# Fitting a minibinder to a STAS/SEC14 domain from Polyangium

A phenylalanine juts from one end of this site, on a target helix lined with small and nonpolar side chains and flanked by arginines. The target is a STAS/SEC14 domain-containing protein from Polyangium, or possibly one domain of it, and the binder has 78 residues.

Target: MDPLDAPTPSWEIGRHLVRWERPDLVFLTLRGPTSAAEAMRIRAIYAEIGERVGPYHVVFDASELVFIEAGSRAAWTRADKPYPFRSVLVFGANFSTRAVIMTVYRAGRLVAPSLFEFHFEFVSTEVEARARIDEFRSRAG

Starting binder: NEFAREVASEVAEAARSLGHPELAEFVPSVFRDFVEDNEEEDEVDEEELEEVIEIIAEILLDVLDFVLELEAEEAAAQ

Modelled complex:
Amino acid sequence: MDPLDAPTPSWEIGRHLVRWERPDLVFLTLRGPTSAAEAMRIRAIYAEIGERVGPYHVVFDASELVFIEAGSRAAWTRADKPYPFRSVLVFGANFSTRAVIMTVYRAGRLVAPSLFEFHFEFVSTEVEARARIDEFRSRAG
Amino acid sequence: NEFAREVASEVAEAARSLGHPELAEFVPSVFRDFVEDNEEEDEVDEEELEEVIEIIAEILLDVLDFVLELEAEEAAAQ
Repeated sequence: MDPLDAPTPSWEIGRHLVRWERPDLVFLTLRGPTSAAEAMRIRAIYAEIGERVGPYHVVFDASELVFIEAGSRAAWTRADKPYPFRSVLVFGANFSTRAVIMTVYRAGRLVAPSLFEFHFEFVSTEVEARARIDEFRSRAG
Repeated sequence: NEFAREVASEVAEAARSLGHPELAEFVPSVFRDFVEDNEEEDEVDEEELEEVIEIIAEILLDVLDFVLELEAEEAAAQ
């Protein structure tokens, strides 16, 4: 069976994991340092999913994220087409990592607001992230 | 934090001198929010704090670079 026909497709990028929980949720886990190449690979996966289902929600587990390389930060801020996100909910980031992630989002939002039109929020836990997404699903529906 | 203010001033001046006052006005809010969040974290030492401040500056300066590249591409297409 084609892995994309599975209910929960997944991709491993180095130590990082992308999991698609159909139809509208993508779970991102970053572990250790991240690089430009890894960011670009993950962006490609996001675009492929978006082509199939339109905008979706992202839950971002940053609890094991250690460092975001300059190239990775640039890859996320220098968007060339809209991110296919309705929301991004981040949990587990330490203080320094949280500051970097927030700056990437705010900078991207400032220079390319049409490409960063998604809701962005830090939450405490995965449970909270999923509860927030359920709220968004109810209002859309 | 004096270092955060100095860095913020330098990044804002770079943006202003290159014709981007909206970015220049945005810069202080980024550093202020970071400093206020850090005041709640007892265990971040000064060297780590300064390293993160420099990374924030790098992100903002890369954004300025990107805006200039887009403007140059638009000018060339005219």

Computation, not measurement, supplies every structure here and every verdict on whether binding rises, falls or holds.

The binder's second helix initially meets target Phe95, Ala99, Arg106, Ala107 and Leu110. Its third helix runs from target Ser96 past Thr103 to Val111, also reaching Arg73 and Arg78. Each step alters the running best, and its changes carry forward only if predicted binding improves.

## The Leu110 and Arg78 end of the site

Step 1. Does the L23F variant bind the target less well than the starting design?

Prediction: No, it binds better and becomes the running best. Binder Leu23, in the second helix, rests against target Leu110, while phenylalanine reaches Val111 as well. A ring suits this nonpolar patch, though the added contact need not be the cause of the gain.

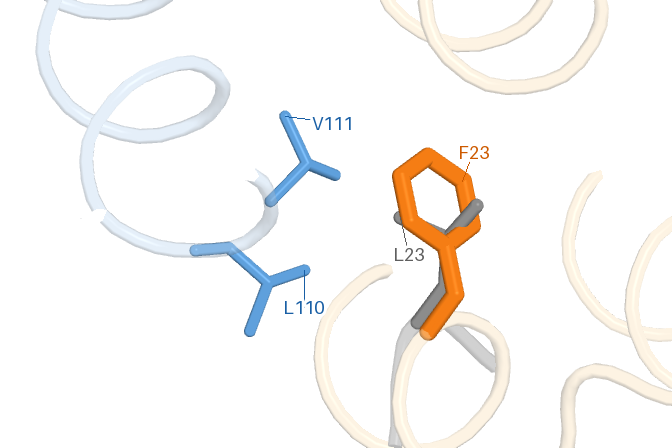
L23F beside target Leu110 and Val111, with the old side chain gray, the new one orange and target residues blue. In every panel, a dashed line is a polar contact in that particular model; the text goes by what most predictions agree on, which may be fewer bonds.

Step 2. Is binding diminished in the V44L/F66S variant?

Prediction: No, it is about the same. Binder loop position 44 still touches target Phe95, and third-helix position 66 still touches target Arg78. Gains elsewhere, including a salt bridge from binder Glu41 to target Arg98, may offset losses such as binder Asp62's hydrogen bond to Arg78.

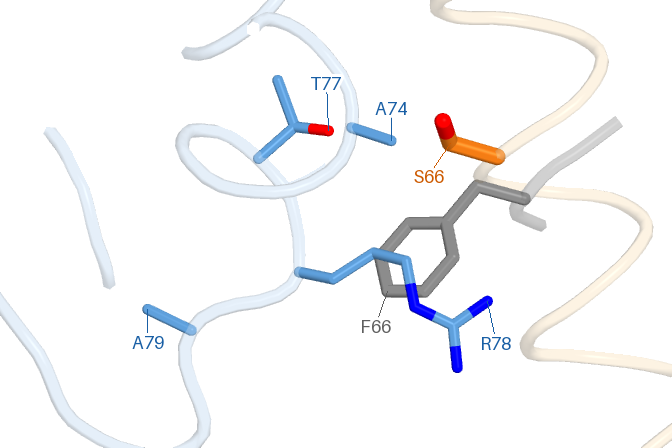
F66S near target Thr77, Arg78 and Ala79.

Step 3. Would the F23V variant bind better or worse than the running best?

Prediction: Neither; about the same. Binder Val23 keeps target Leu110 but gives up Val111. Reaching Val111 therefore seems dispensable here, and these contacts do not explain phenylalanine's advantage over leucine.

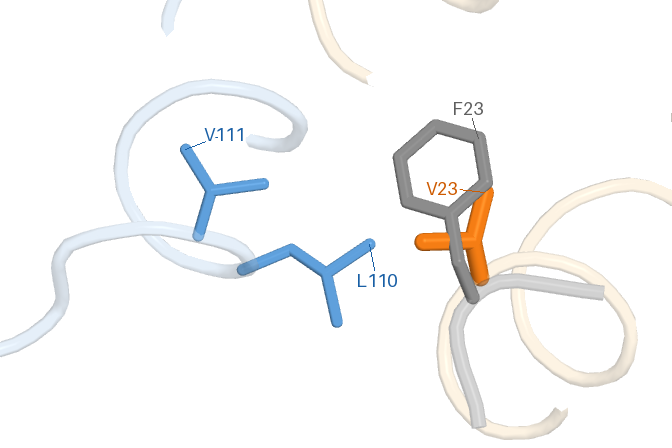
F23V beside target Leu110 and Val111.

## The face of the third helix

Step 4. Does I55E/I56P/F66I hurt or help binding?

Prediction: It hurts greatly, and no reliable complex emerges. In the running best, binder Ile55 lies against target Arg73, Ile56 grazes Ala99 and Thr103, and Phe66 meets Arg78. A helix-breaking proline is the natural suspect, but its effect is not isolated.

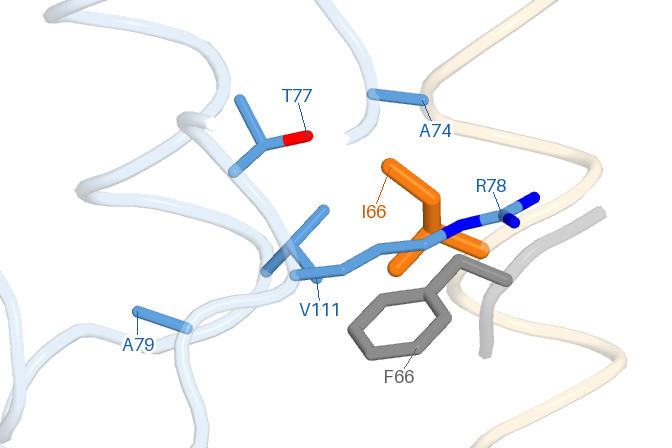
F66I near target Thr77, Arg78 and Val111.

Step 5. Is the I56L/V63E/E69I variant a tighter or a looser binder than the running best?

Prediction: Looser. Binder Leu56 settles onto target Ala99, Val100 and Thr103. Binder Glu63 hydrogen-bonds to target Thr77 but loses valine's contact with Val111, bringing charge into largely nonpolar surroundings. Binder positions 69 and 62 both lose their salt bridges to target Arg78, another plausible cost.

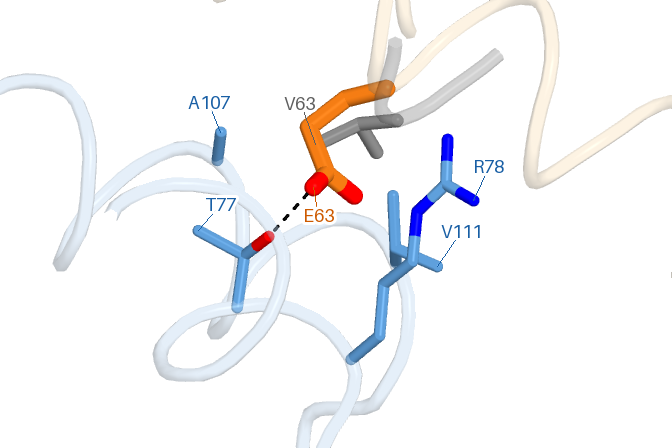
V63E among target Thr77, Arg78, Ala107 and Val111.

Step 6. Does the E48L/D62G/V63T variant show enhanced affinity over the running best?

Prediction: No, diminished. Binder position 48 trades a faint touch on target Phe95 for one on Ser96, and Thr63 preserves valine's contacts. Binder Gly62 forfeits aspartate's salt bridge and backbone hydrogen bond with target Arg78. That loss, with glycine's poor fit to helices, is the likeliest explanation.

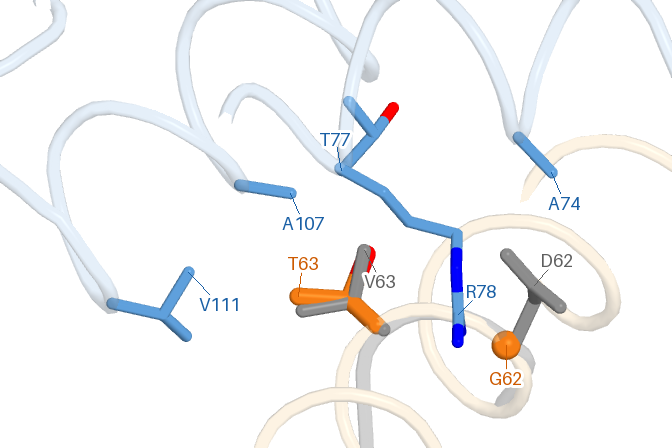
V63T and D62G near target Thr77, Arg78, Ala107 and Val111.

## Beside Phe95 and Arg73

Step 7. Does the L49Q variant bind less well than the running best?

Prediction: No, about as well. Binder Leu49, early in the third helix, leans on target Phe95, whereas polar glutamine makes no lasting contact. This contact appears to contribute little.

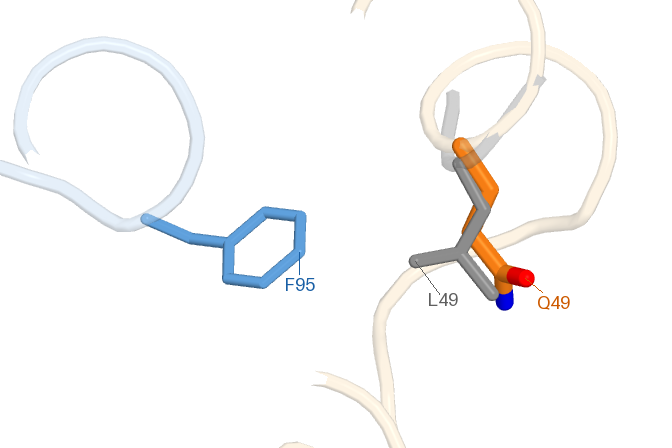
L49Q beside target Phe95.

Step 8. Is binding diminished in the E58P variant?

Prediction: Yes, severely, with no dependable placement of the binder. Binder Glu58 forms a salt bridge with target Arg73. Proline removes the charge and a backbone hydrogen-bond donor in mid-helix, and either could matter.

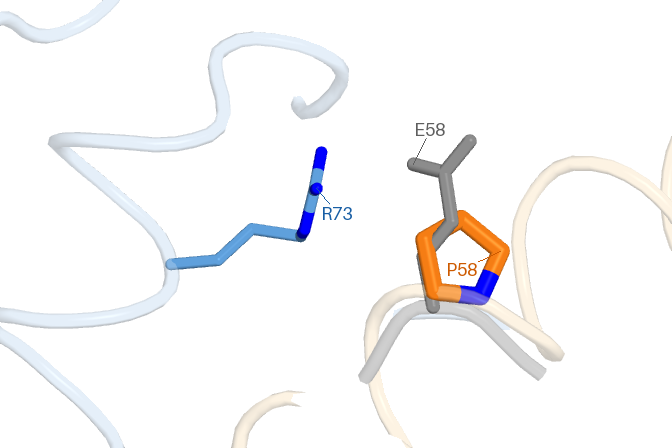
E58P beside target Arg73.

Step 9. Would the E58D variant bind better or worse than the running best?

Prediction: Neither; about the same. The shorter aspartate keeps the salt bridge to target Arg73, suggesting that either acid has enough reach.

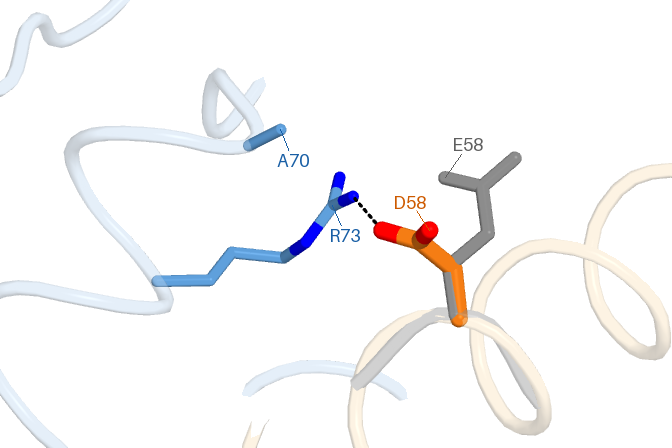
E58D near target Ala70 and Arg73.

Step 10. Does E48D/D65E hurt or help binding?

Prediction: Neither appreciably. Before and after, binder position 48 only brushes target Phe95, and position 65 only brushes Arg78. Both changes preserve charge at the margins of the interface.

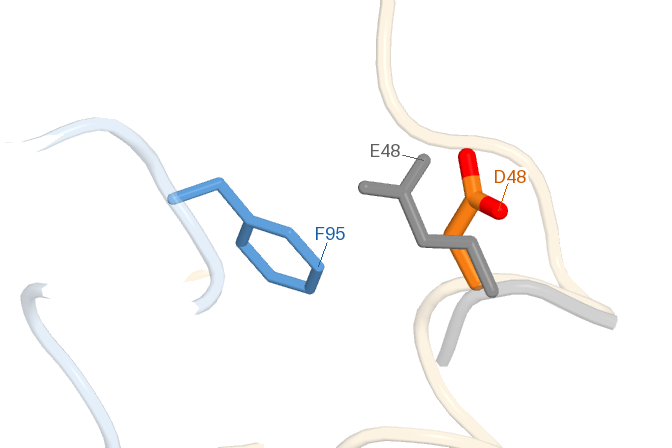
E48D beside target Phe95.

## Around Thr103

Step 11. Is the F26V/N38I/I59F variant a tighter or a looser binder than the running best?

Prediction: Much looser. Shrinking binder Phe26 loses target Arg106 and Ala107, leaving only Leu110, while position 38 stays on Phe95. The ring at binder position 59 exchanges target Val100 for Ala107, and binder Asp62 loses its bonds to target Arg78. A gap at 26 and crowding at 59 could both contribute.

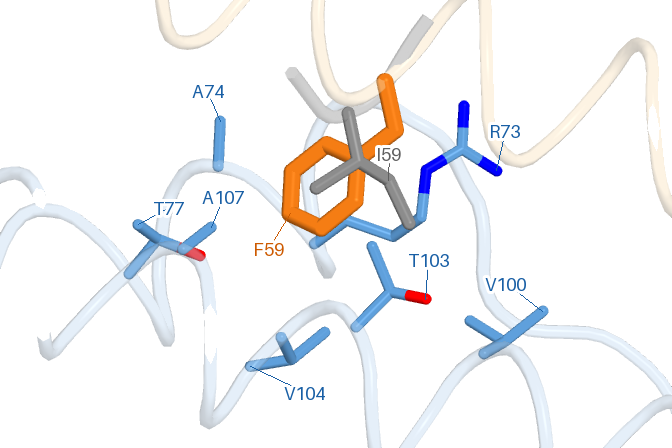
I59F among target Arg73, Val100, Thr103, Val104 and Ala107.

Step 12. Does the I56H variant show enhanced affinity over the running best?

Prediction: No, it is sharply diminished. Where binder Ile56 hardly reaches target Ala99 and Thr103, histidine presses on both and hydrogen-bonds to Thr103. Meanwhile binder Phe26 loses target Ala107, and binder Ile59 loses target Val104. The polar ring may disturb the surrounding fit by more than its new bond repays.

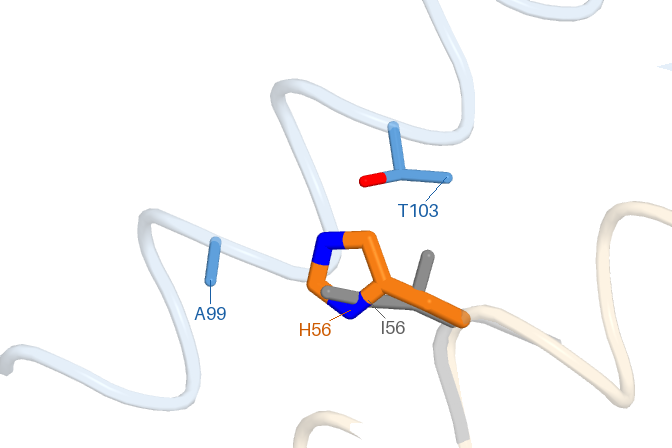
I56H beside target Ala99 and Thr103.

Step 13. Does the F34N variant bind less well than the running best?

Prediction: No, about as well. Binder Phe34, in the second helix, covers target Phe95 and Ala99. Asparagine leaves Phe95, keeps Ala99, touches Met102 and hydrogen-bonds to Thr103. These new contacts may compensate for the missing ring.

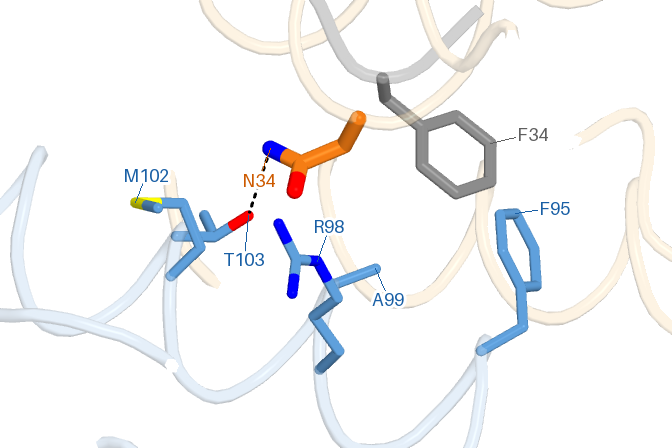
F34N near target Phe95, Ala99, Met102 and Thr103.

## The rim and the Ala107 patch

Step 14. Is binding diminished in the E41D/L70R variant?

Prediction: No; it is enhanced, and both changes join the running best. Binder loop position 41 has no stable target contact with either acid. Binder Arg70, unlike leucine, just reaches target Ala79, while binder Ile59 loses target Val104. The contacts do not explain the gain.

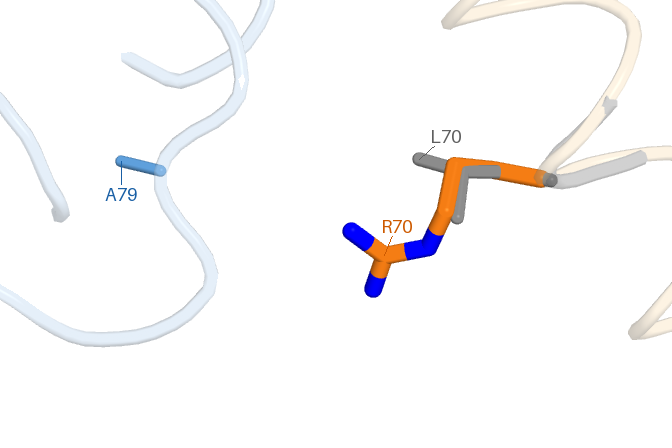
L70R beside target Ala79.

Step 15. Would the E22Y/V52F/F66L variant bind better or worse than the running best?

Prediction: Far worse, with no trustworthy bound structure. Beforehand, binder Glu22 makes no lasting target contact, Val52 sits against target Phe95 and Ser96, and Phe66 meets Arg78. A ring at 52 may be too bulky, though any of the changes could be responsible.

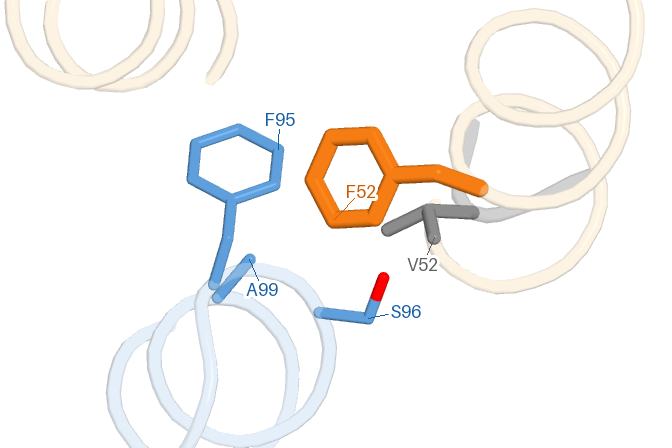
V52F near target Phe95, Ser96 and Ala99.

Step 16. Does L49V/V52T/V63T hurt or help binding?

Prediction: It helps, and all three changes carry forward. Binder Val49 rests on target Phe95, which leucine only skims in the preceding design. Binder Thr52 keeps target Ser96 but leaves Phe95, Thr63 retains Thr77, Ala107 and Val111, and Ile59 regains Val104. Compact branched side chains seem to fit, but none earns individual credit. V63T also appears in step 6, so its companions probably account for that loss.

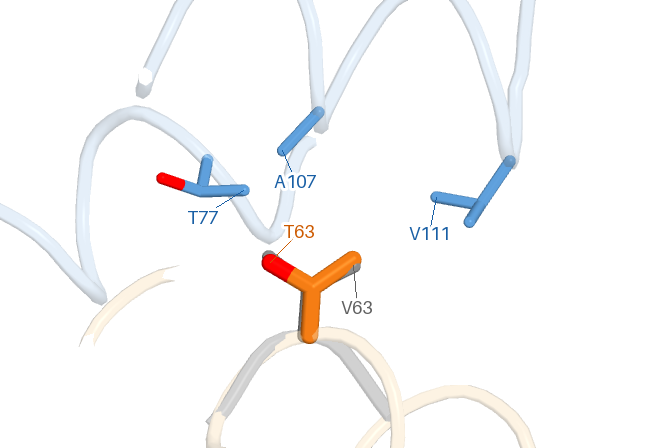
V63T among target Thr77, Ala107 and Val111.

Step 17. Is the T63M variant a tighter or a looser binder than the running best?

Prediction: Much looser. Binder Met63 touches the same target residues as threonine, namely Thr77, Ala107 and Val111, while distant binder Asn38 loses target Phe95. Since valine and threonine both fit, the longer side chain probably overfills this spot.

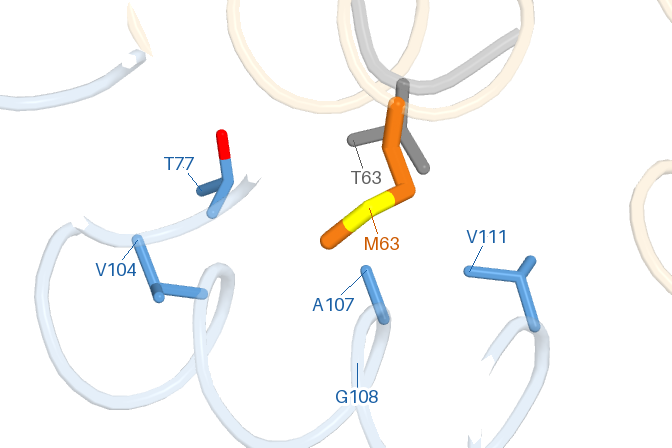
T63M among target Thr77, Val104, Ala107, Gly108 and Val111.

Step 18. Does the E22D/I56V/E58I variant show enhanced affinity over the running best?

Prediction: No, diminished. Binder position 22 remains without a stable target contact, and Val56 rests on target Thr103, which isoleucine only grazes. Binder Ile58 cannot form the salt bridge to target Arg73. That is a plausible cause, since aspartate keeps both the bridge and the predicted binding, but it is not isolated.

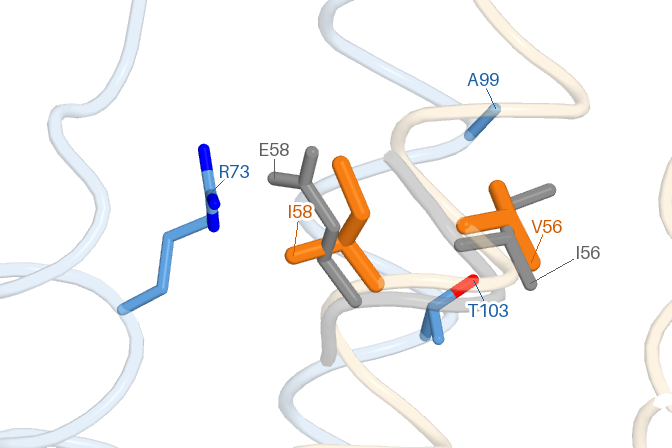
I56V and E58I near target Arg73, Ala99 and Thr103.

## The whole interface

The best design comes from step 16 and carries L23F/E41D/L49V/V52T/V63T/L70R. It is predicted to bind far better than the start, with a confidently modelled interface.

Final binder: NEFAREVASEVAEAARSLGHPEFAEFVPSVFRDFVEDNEEDDEVDEEEVEETIEIIAEILLDTLDFVLEREAEEAAAQ

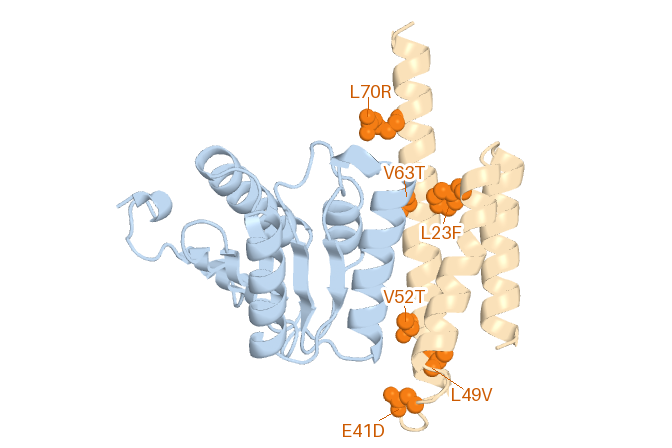
The final complex, with the target pale blue, the binder pale orange and side chains that differ from the start as orange spheres.

What does this target want from a binder? The predictions favor a close-fitting, mostly nonpolar centre. Binder Ile59 lies on target Val100, Thr103 and Val104, and a compact threonine or valine at binder position 63 meets target Thr77, Ala107 and Val111. Binder Phe23 and Phe26 cover target Leu110, with valine serving about as well at 23.

Around that centre, the predictions favor acids facing the target's arginines: binder Glu58 or Asp58 for Arg73, and Asp62 and Glu69 for Arg78. Binder Asp33 and Ser29 engage target Arg106, though neither is varied. Near target Phe95, binder positions 34 and 49 tolerate polar side chains, and the best design uses the small Val49 and Thr52.

The predictions disfavor proline within the third helix, histidine at binder position 56 and methionine at 63. Less certainly, they argue against rings at 52 or 59 and against removing the acids that pair with the arginines.